# Substitutions in a minibinder against an actinomycete winged helix-turn-helix regulator

The target is a winged helix-turn-helix transcriptional regulator from Actinomycetes.

Target sequence: MSNQSNEVVVDCARTFAIDHNLTAAQAPQLAAAFKALGDPVRLRLVAMIAANAGDAVCVCDLSEPFELSASTMSHHLKVLREAGLVSHERRGTWVYYRLNDETFTSLSQVLLLRQAVQ

Starting minibinder: SEDERRLIANRIRRAEFEAEFNAAFDELEEGEEEFEAVAEAQARGEIPPLFTDEEIDAIHGEFMLGYYELQHIVRDEMREFERLERELLRRIAA

Folding the sequences together gives this model.
Amino acid sequence: MSNQSNEVVVDCARTFAIDHNLTAAQAPQLAAAFKALGDPVRLRLVAMIAANAGDAVCVCDLSEPFELSASTMSHHLKVLREAGLVSHERRGTWVYYRLNDETFTSLSQVLLLRQAVQ
Amino acid sequence: SEDERRLIANRIRRAEFEAEFNAAFDELEEGEEEFEAVAEAQARGEIPPLFTDEEIDAIHGEFMLGYYELQHIVRDEMREFERLERELLRRIAA
Repeated sequence: MSNQSNEVVVDCARTFAIDHNLTAAQAPQLAAAFKALGDPVRLRLVAMIAANAGDAVCVCDLSEPFELSASTMSHHLKVLREAGLVSHERRGTWVYYRLNDETFTSLSQVLLLRQAVQ
Repeated sequence: SEDERRLIANRIRRAEFEAEFNAAFDELEEGEEEFEAVAEAQARGEIPPLFTDEEIDAIHGEFMLGYYELQHIVRDEMREFERLERELLRRIAA
């Protein structure tokens, strides 16, 4: 009885190991985060916050480059917050937005599955 | 001088505005926290379904709009307090 026909198995094993980093419990949350990022305005908002050296950005500064209504801008921020991509914080009389580092770390790990081993 | 009294009055009004803003923001945050507790209890089946998914989404939108608009009011009022302070300080220095 032969136990082995494994010349191809090495590549499959590496593929399976990468897939084991994404559990069934994590997939719905990460999918919602990707859907929230699937919009040009929300991508720009995230990029603006990310560019602030890991610190939070005042909501007035976030809104400044856009010519959009208050209801449209607040809707975009709501979508990002509900997807777990951002949170707000109050500093004195000002409201700031920051990235949720855990969520973005998880997204980055999924995207980096395609990097070569080296 | 009159400009010095106006400067002091402007600083007092700024402090009063900041207190009003904090109270308004606290009310929004408390209302949202109460709503989230209800929405979460409903989602866990701990209470009867009081809100549809559409109603929950709309209420979240109203809170987000409230935070957004309140912050823009703060910016506009702070710009005016700062403008007047700079003008009065320049006049006092002359």

All structures and outcomes here come from computational prediction, and real binding may differ.

## Aspartate in place of Glu32

The first parent is the starting design, whose Glu32, in helix 1, forms a salt bridge with the target's Arg81. With aspartate there, the modelled interface deteriorates. Asp32 only grazes the target's Arg81 and His88, and binder Tyr68 loses contact with target Leu77. The charge is unchanged, so the shorter reach is the likely problem.

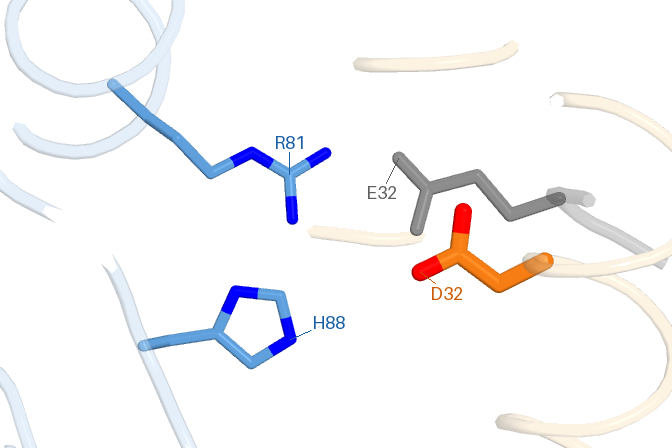
Aspartate in place of Glu32 near target Arg81 and His88, with the old side chain gray, the new one orange and target residues blue. The close-ups each come from a single predicted structure, whose polar contacts are dashed; the text counts only contacts that most of the models share.

## Leucine in place of Phe25

Phe25, also in helix 1, lies against Arg90 and Val95 on the target's strands. The leucine mutant is predicted to bind better and becomes the parent. Leu25 keeps Arg90 and trades Val95 for Thr93 in the target's loop. It may fit these surroundings more comfortably, though the contacts give no clear reason.

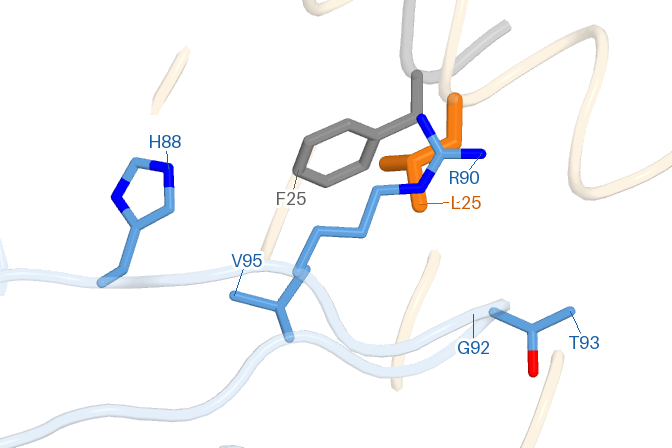
Leucine in place of Phe25, with target His88, Arg90, Gly92, Thr93 and Val95.

## Methionine in place of His72

In helix 2, His72 touches the target's Cys60 and hydrogen bonds to its Ser63. The modelled interface improves, and methionine is carried forward. Met72 retains Cys60 without the hydrogen bond, while binder Phe21 slips from target Thr93. A flexible, nonpolar side chain probably suits the cysteine's neighborhood better than a polar ring.

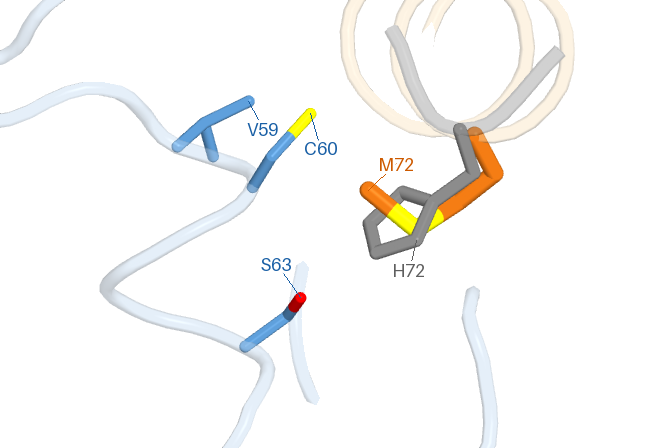
Methionine in place of His72, with target Val59, Cys60 and Ser63.

## Asparagine in place of Gln71

The binder's Gln71 nestles among target Val59, Trp94 and Val95 and hydrogen bonds to the backbone of Thr93 and Val95. Predicted binding is worse for this mutant, so glutamine stays. Asn71 keeps all the same partners, which leaves the result unexplained by contacts. Perhaps the shorter amide reaches them with poorer geometry.

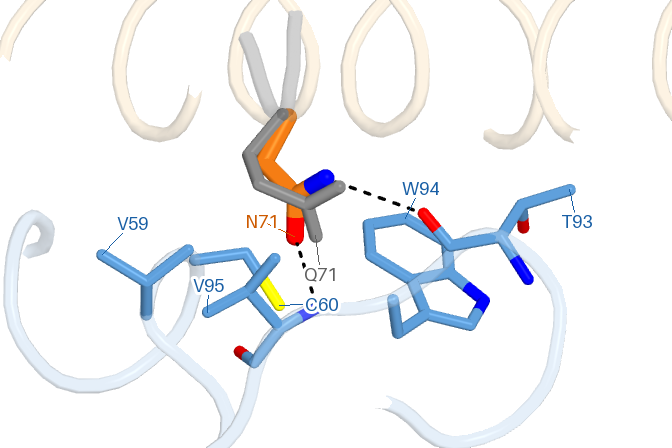
Asparagine in place of Gln71, with target Val59, Cys60, Thr93, Trp94 and Val95.

## Glutamine in place of Glu18

Glu18, in the binder's first helix, rests against target Thr93. The modelled interface deteriorates severely, and the substitution is dropped. The mutant cannot be placed reliably on the target at all. Glu18 had no salt bridge across the interface to lose, and its contact does not account for so large an effect.

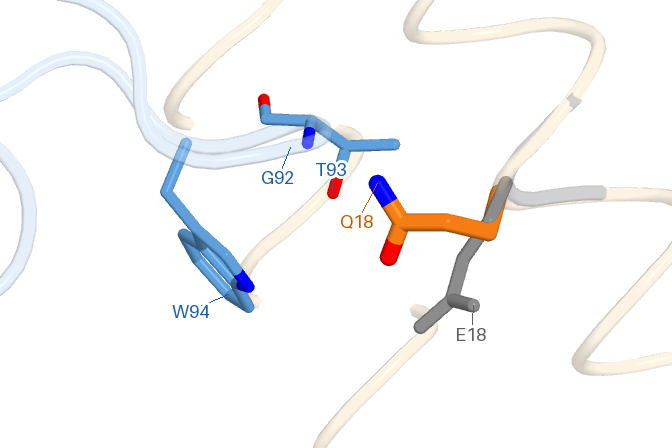
Glutamine in place of Glu18, with the mutant laid onto the parent's pose beside target Gly92, Thr93 and Trp94.

## Methionine in place of Phe21 and serine in place of His60

The parent's Phe21 just brushes target Thr93, while its His60 leans on target Lys78 and hydrogen bonds to Glu82. This double mutant is predicted to bind better and takes over as parent. Met21 settles against Thr93, and Ser60 keeps a hydrogen bond to Glu82 but gives up Lys78. Binder Asn22 loses a hydrogen bond to the Thr93 backbone. Methionine's flexibility may help it meet the loop, but neither substitution can be credited alone.

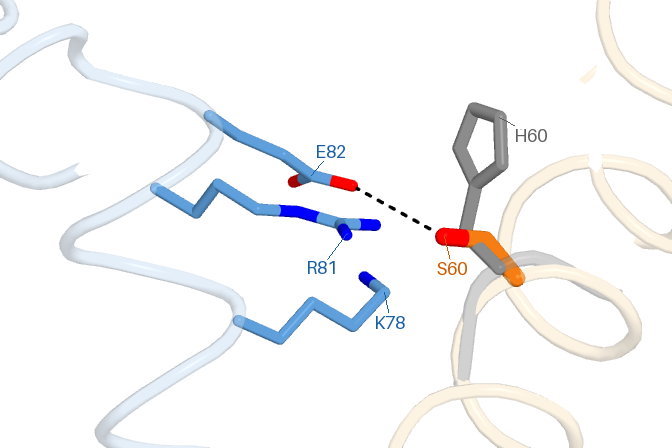
Serine in place of His60, with target Lys78, Arg81 and Glu82.

## Aspartate in place of Glu29

The binder's Glu29 lies along target Arg90 and forms a salt bridge with it. Shortening it leaves the modelled interface about the same, and the parent stands. Asp29 preserves the bridge without the packing, and binder Ser60 loses its bond to target Glu82. The charge pair seems to matter more here than chain length.

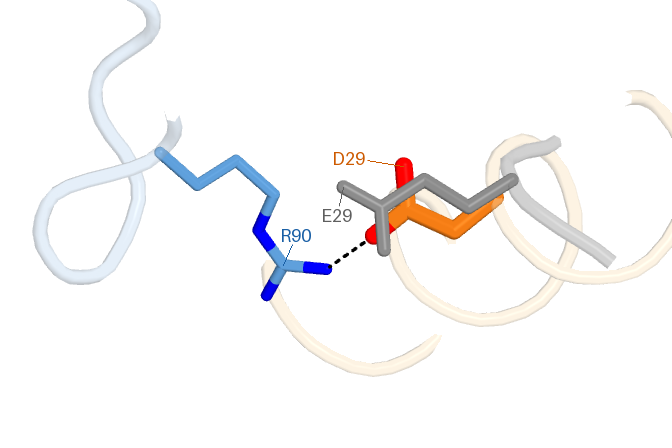
Aspartate in place of Glu29, with target Arg90.

## Proline in place of Val74

Val74, in helix 2, sits against the target's Thr93 and Trp94. The mutant is predicted to bind far worse and is set aside. Pro74 leaves Thr93 and scarcely reaches Trp94. Proline also lacks the amide hydrogen that a helix uses for backbone bonding, so it probably distorts this stretch as well.

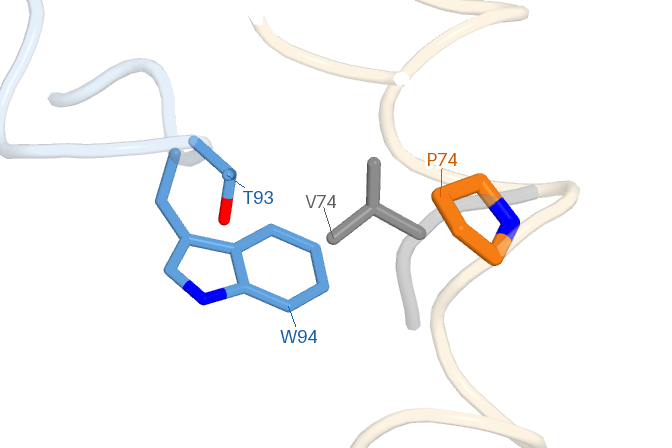
Proline in place of Val74, with target Thr93 and Trp94.

## Tryptophan in place of Asp26 and phenylalanine in place of Tyr68

Binder Asp26 forms a salt bridge with target Arg90, and binder Tyr68 fits among Val59, Ser63, Ala70, Met73, Ser74 and Leu77 of the target's helices. Together the substitutions make the modelled interface deteriorate drastically, and neither is kept. No trustworthy placement emerges. Exchanging a charge partner for a bulky ring could be responsible, as could removing the tyrosine hydroxyl, or both.

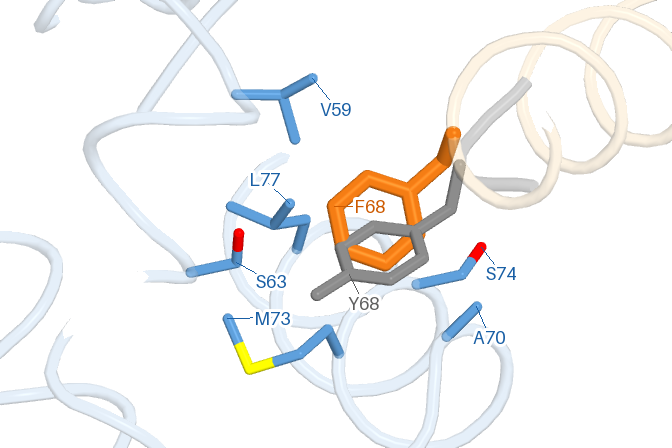
Phenylalanine in place of Tyr68, with target Val59, Ser63, Ala70, Met73, Ser74 and Leu77.

## Aspartate in place of Ser60

The parent's Ser60 hydrogen bonds to target Glu82. Predicted binding hardly changes with aspartate, so serine remains. Asp60 puts a negative charge near Glu82, while binder Met72 gains target Val59 and binder Arg75 hydrogen bonds to target Ser63. These gains may offset the repulsion, or the position may simply be forgiving.

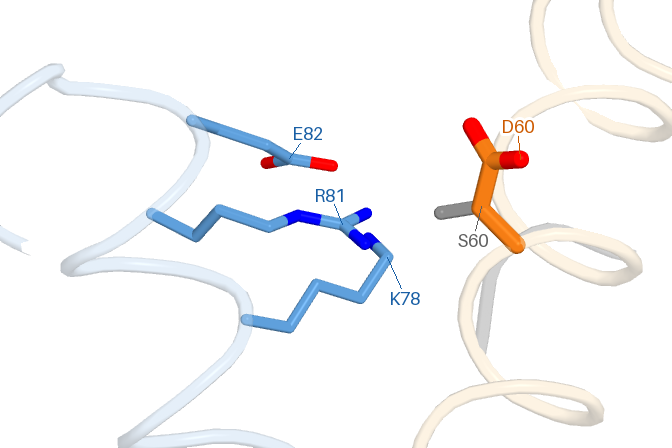
Aspartate in place of Ser60, with target Lys78, Arg81 and Glu82.

## Glutamate in place of Leu65 and lysine in place of Met72

In the parent, Leu65 covers target Ala70, Ser71 and Ser74, and Met72 meets target Cys60 and Ser63. Much worse binding is predicted, and the pair is discarded. Glu65 holds only Ser71, and Lys72 finds no stable partner. Binder Tyr68 gains a hydrogen bond to target Ser63 but loses Ser74 and Leu77. Charges probably sit badly on this uncharged surface, though the two effects cannot be separated.

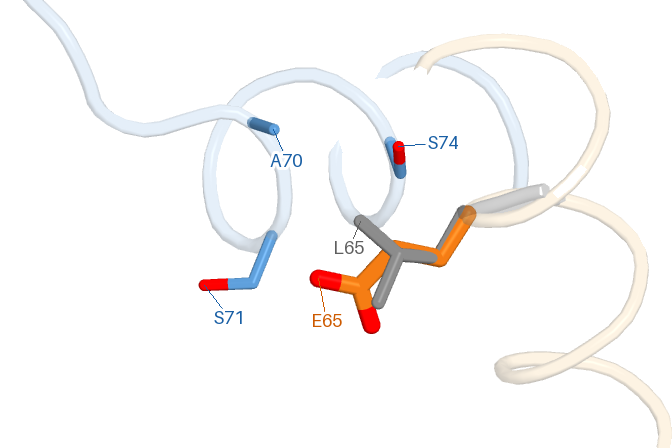
Glutamate in place of Leu65, with target Ala70, Ser71 and Ser74.

## Phenylalanine in place of Leu25

The binder's Leu25 touches target Arg90 and Thr93. Restoring the original ring makes little difference to the modelled interface, and leucine stays. Phe25 keeps both partners and adds Val95, but binder Glu18, Glu29 and Arg75 each lose some packing. Leucine's earlier advantage may therefore depend on the rest of the binder, which has since changed.

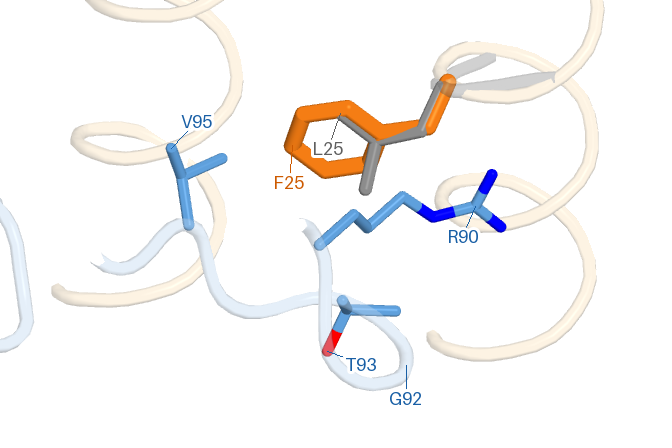
Phenylalanine in place of Leu25, with target Arg90, Gly92, Thr93 and Val95.

## Serine in place of Asn22 and lysine in place of Tyr68

Binder Asn22 hydrogen bonds to target Arg90 and touches Thr93, while Tyr68 fills its site between the target's helices. The modelled interface deteriorates sharply, so the parent is retained. Ser22 still bonds to Arg90, but Lys68 merely skims target Val59 and Ser63, and binder Glu32 loses its bridge to target Arg81. Replacing a broad ring with a slender, charged chain is a plausible cause, although serine may contribute.

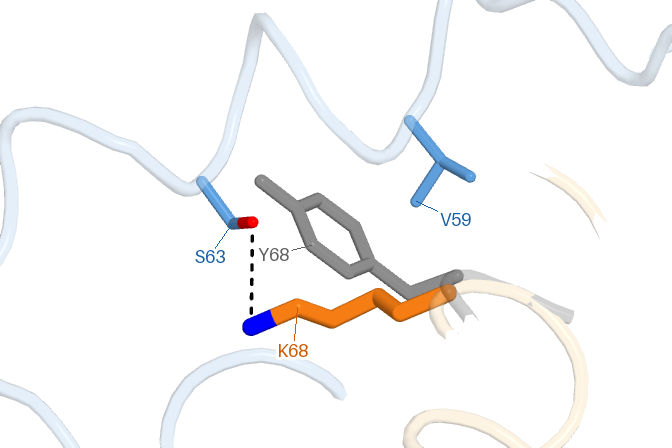
Lysine in place of Tyr68, with the parent laid onto the mutant's pose beside target Val59 and Ser63.

## Threonine in place of Ser60

Ser60 is the binder's hydrogen bond partner for target Glu82. The threonine mutant is predicted to bind about as well as the parent and is not adopted. Thr60 gives up that bond and leans on target Lys78, while binder Met72 and Arg75 make the same gains as with aspartate. The bond to Glu82 looks dispensable.

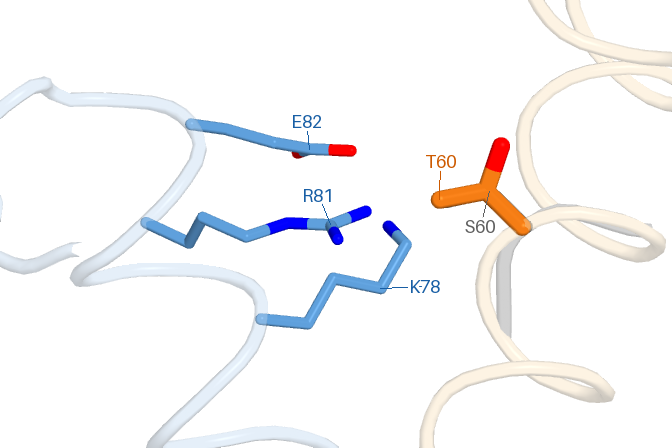
Threonine in place of Ser60, with target Lys78, Arg81 and Glu82.

## Lysine in place of Glu69

Glu69, in helix 2, makes only glancing contact with target Ala70. Reversing its charge leaves predicted binding essentially level, and glutamate stays. Lys69 rests against Ala70, and binder Ser60 loses its bond to target Glu82. This position is probably too peripheral for its charge to matter much.

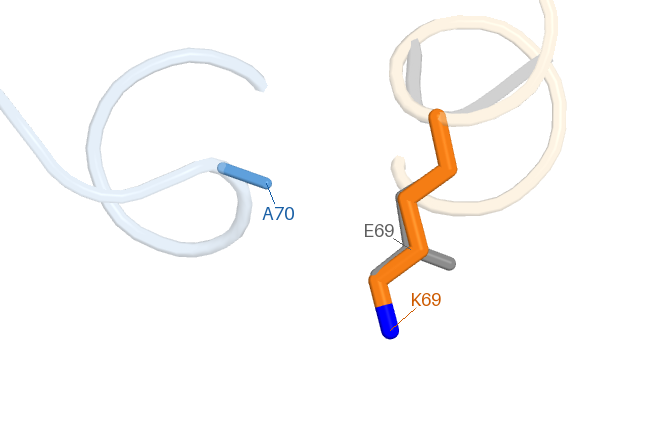
Lysine in place of Glu69, with target Ala70.

## Leucine in place of Glu18

The parent's Glu18 still lies against target Thr93. With leucine the modelled interface holds steady, and the parent is unchanged. Leu18 keeps the contact, binder Asn22 gains hydrogen bonds to Thr93, and binder Arg75 gains one to target Ser63, while the bond from Ser60 to target Glu82 goes. A negative charge thus seems unnecessary here, and the glutamine result remains unexplained.

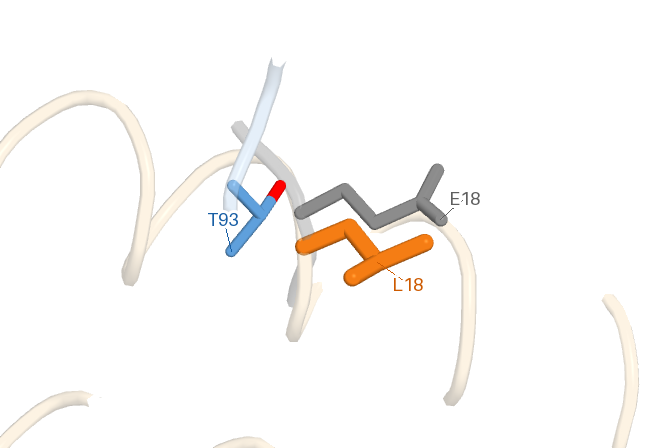
Leucine in place of Glu18, with target Thr93.

## The final design and what the target wants

The best design carries Met21, Leu25, Ser60 and Met72. Its interface is modelled with confidence, and it is predicted to bind far better than the start.

Final sequence: SEDERRLIANRIRRAEFEAEMNAALDELEEGEEEFEAVAEAQARGEIPPLFTDEEIDAISGEFMLGYYELQMIVRDEMREFERLERELLRRIAA

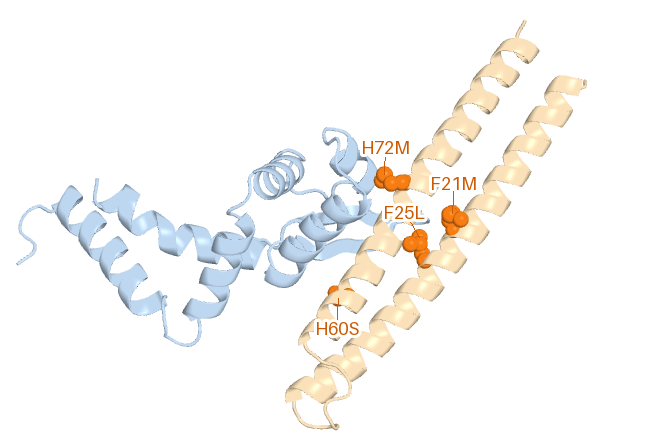
The final complex, with the target pale blue, the binder pale orange and side chains that differ from the start as orange spheres.

On the binder's second helix, the predictions favor uncharged side chains against the target's helices: Tyr68 at the center, with Leu65 and Met72 on either side. The evidence for Tyr68 and Leu65 comes from their contacts and from double mutants. Glutamine is preferred to asparagine at 71, where it bonds to the target's backbone, and Val74 supplies nonpolar packing against target Thr93 and Trp94.

On the first helix, they favor nonpolar residues at 21 and 25 beside target Thr93, and acidic partners for the target's arginines. Binder position 32 appears to need glutamate's length to reach Arg81, whereas either acid serves at 29, which joins Asp26 in pairing with Arg90. Binder positions 60 and 69 tolerate the alternatives tried, and 18 accepts glutamate or leucine.

The predictions argue against proline at 74, glutamine at 18, shorter side chains at 32 and 71, charges at 65 and 72 together, and both double substitutions that remove Tyr68.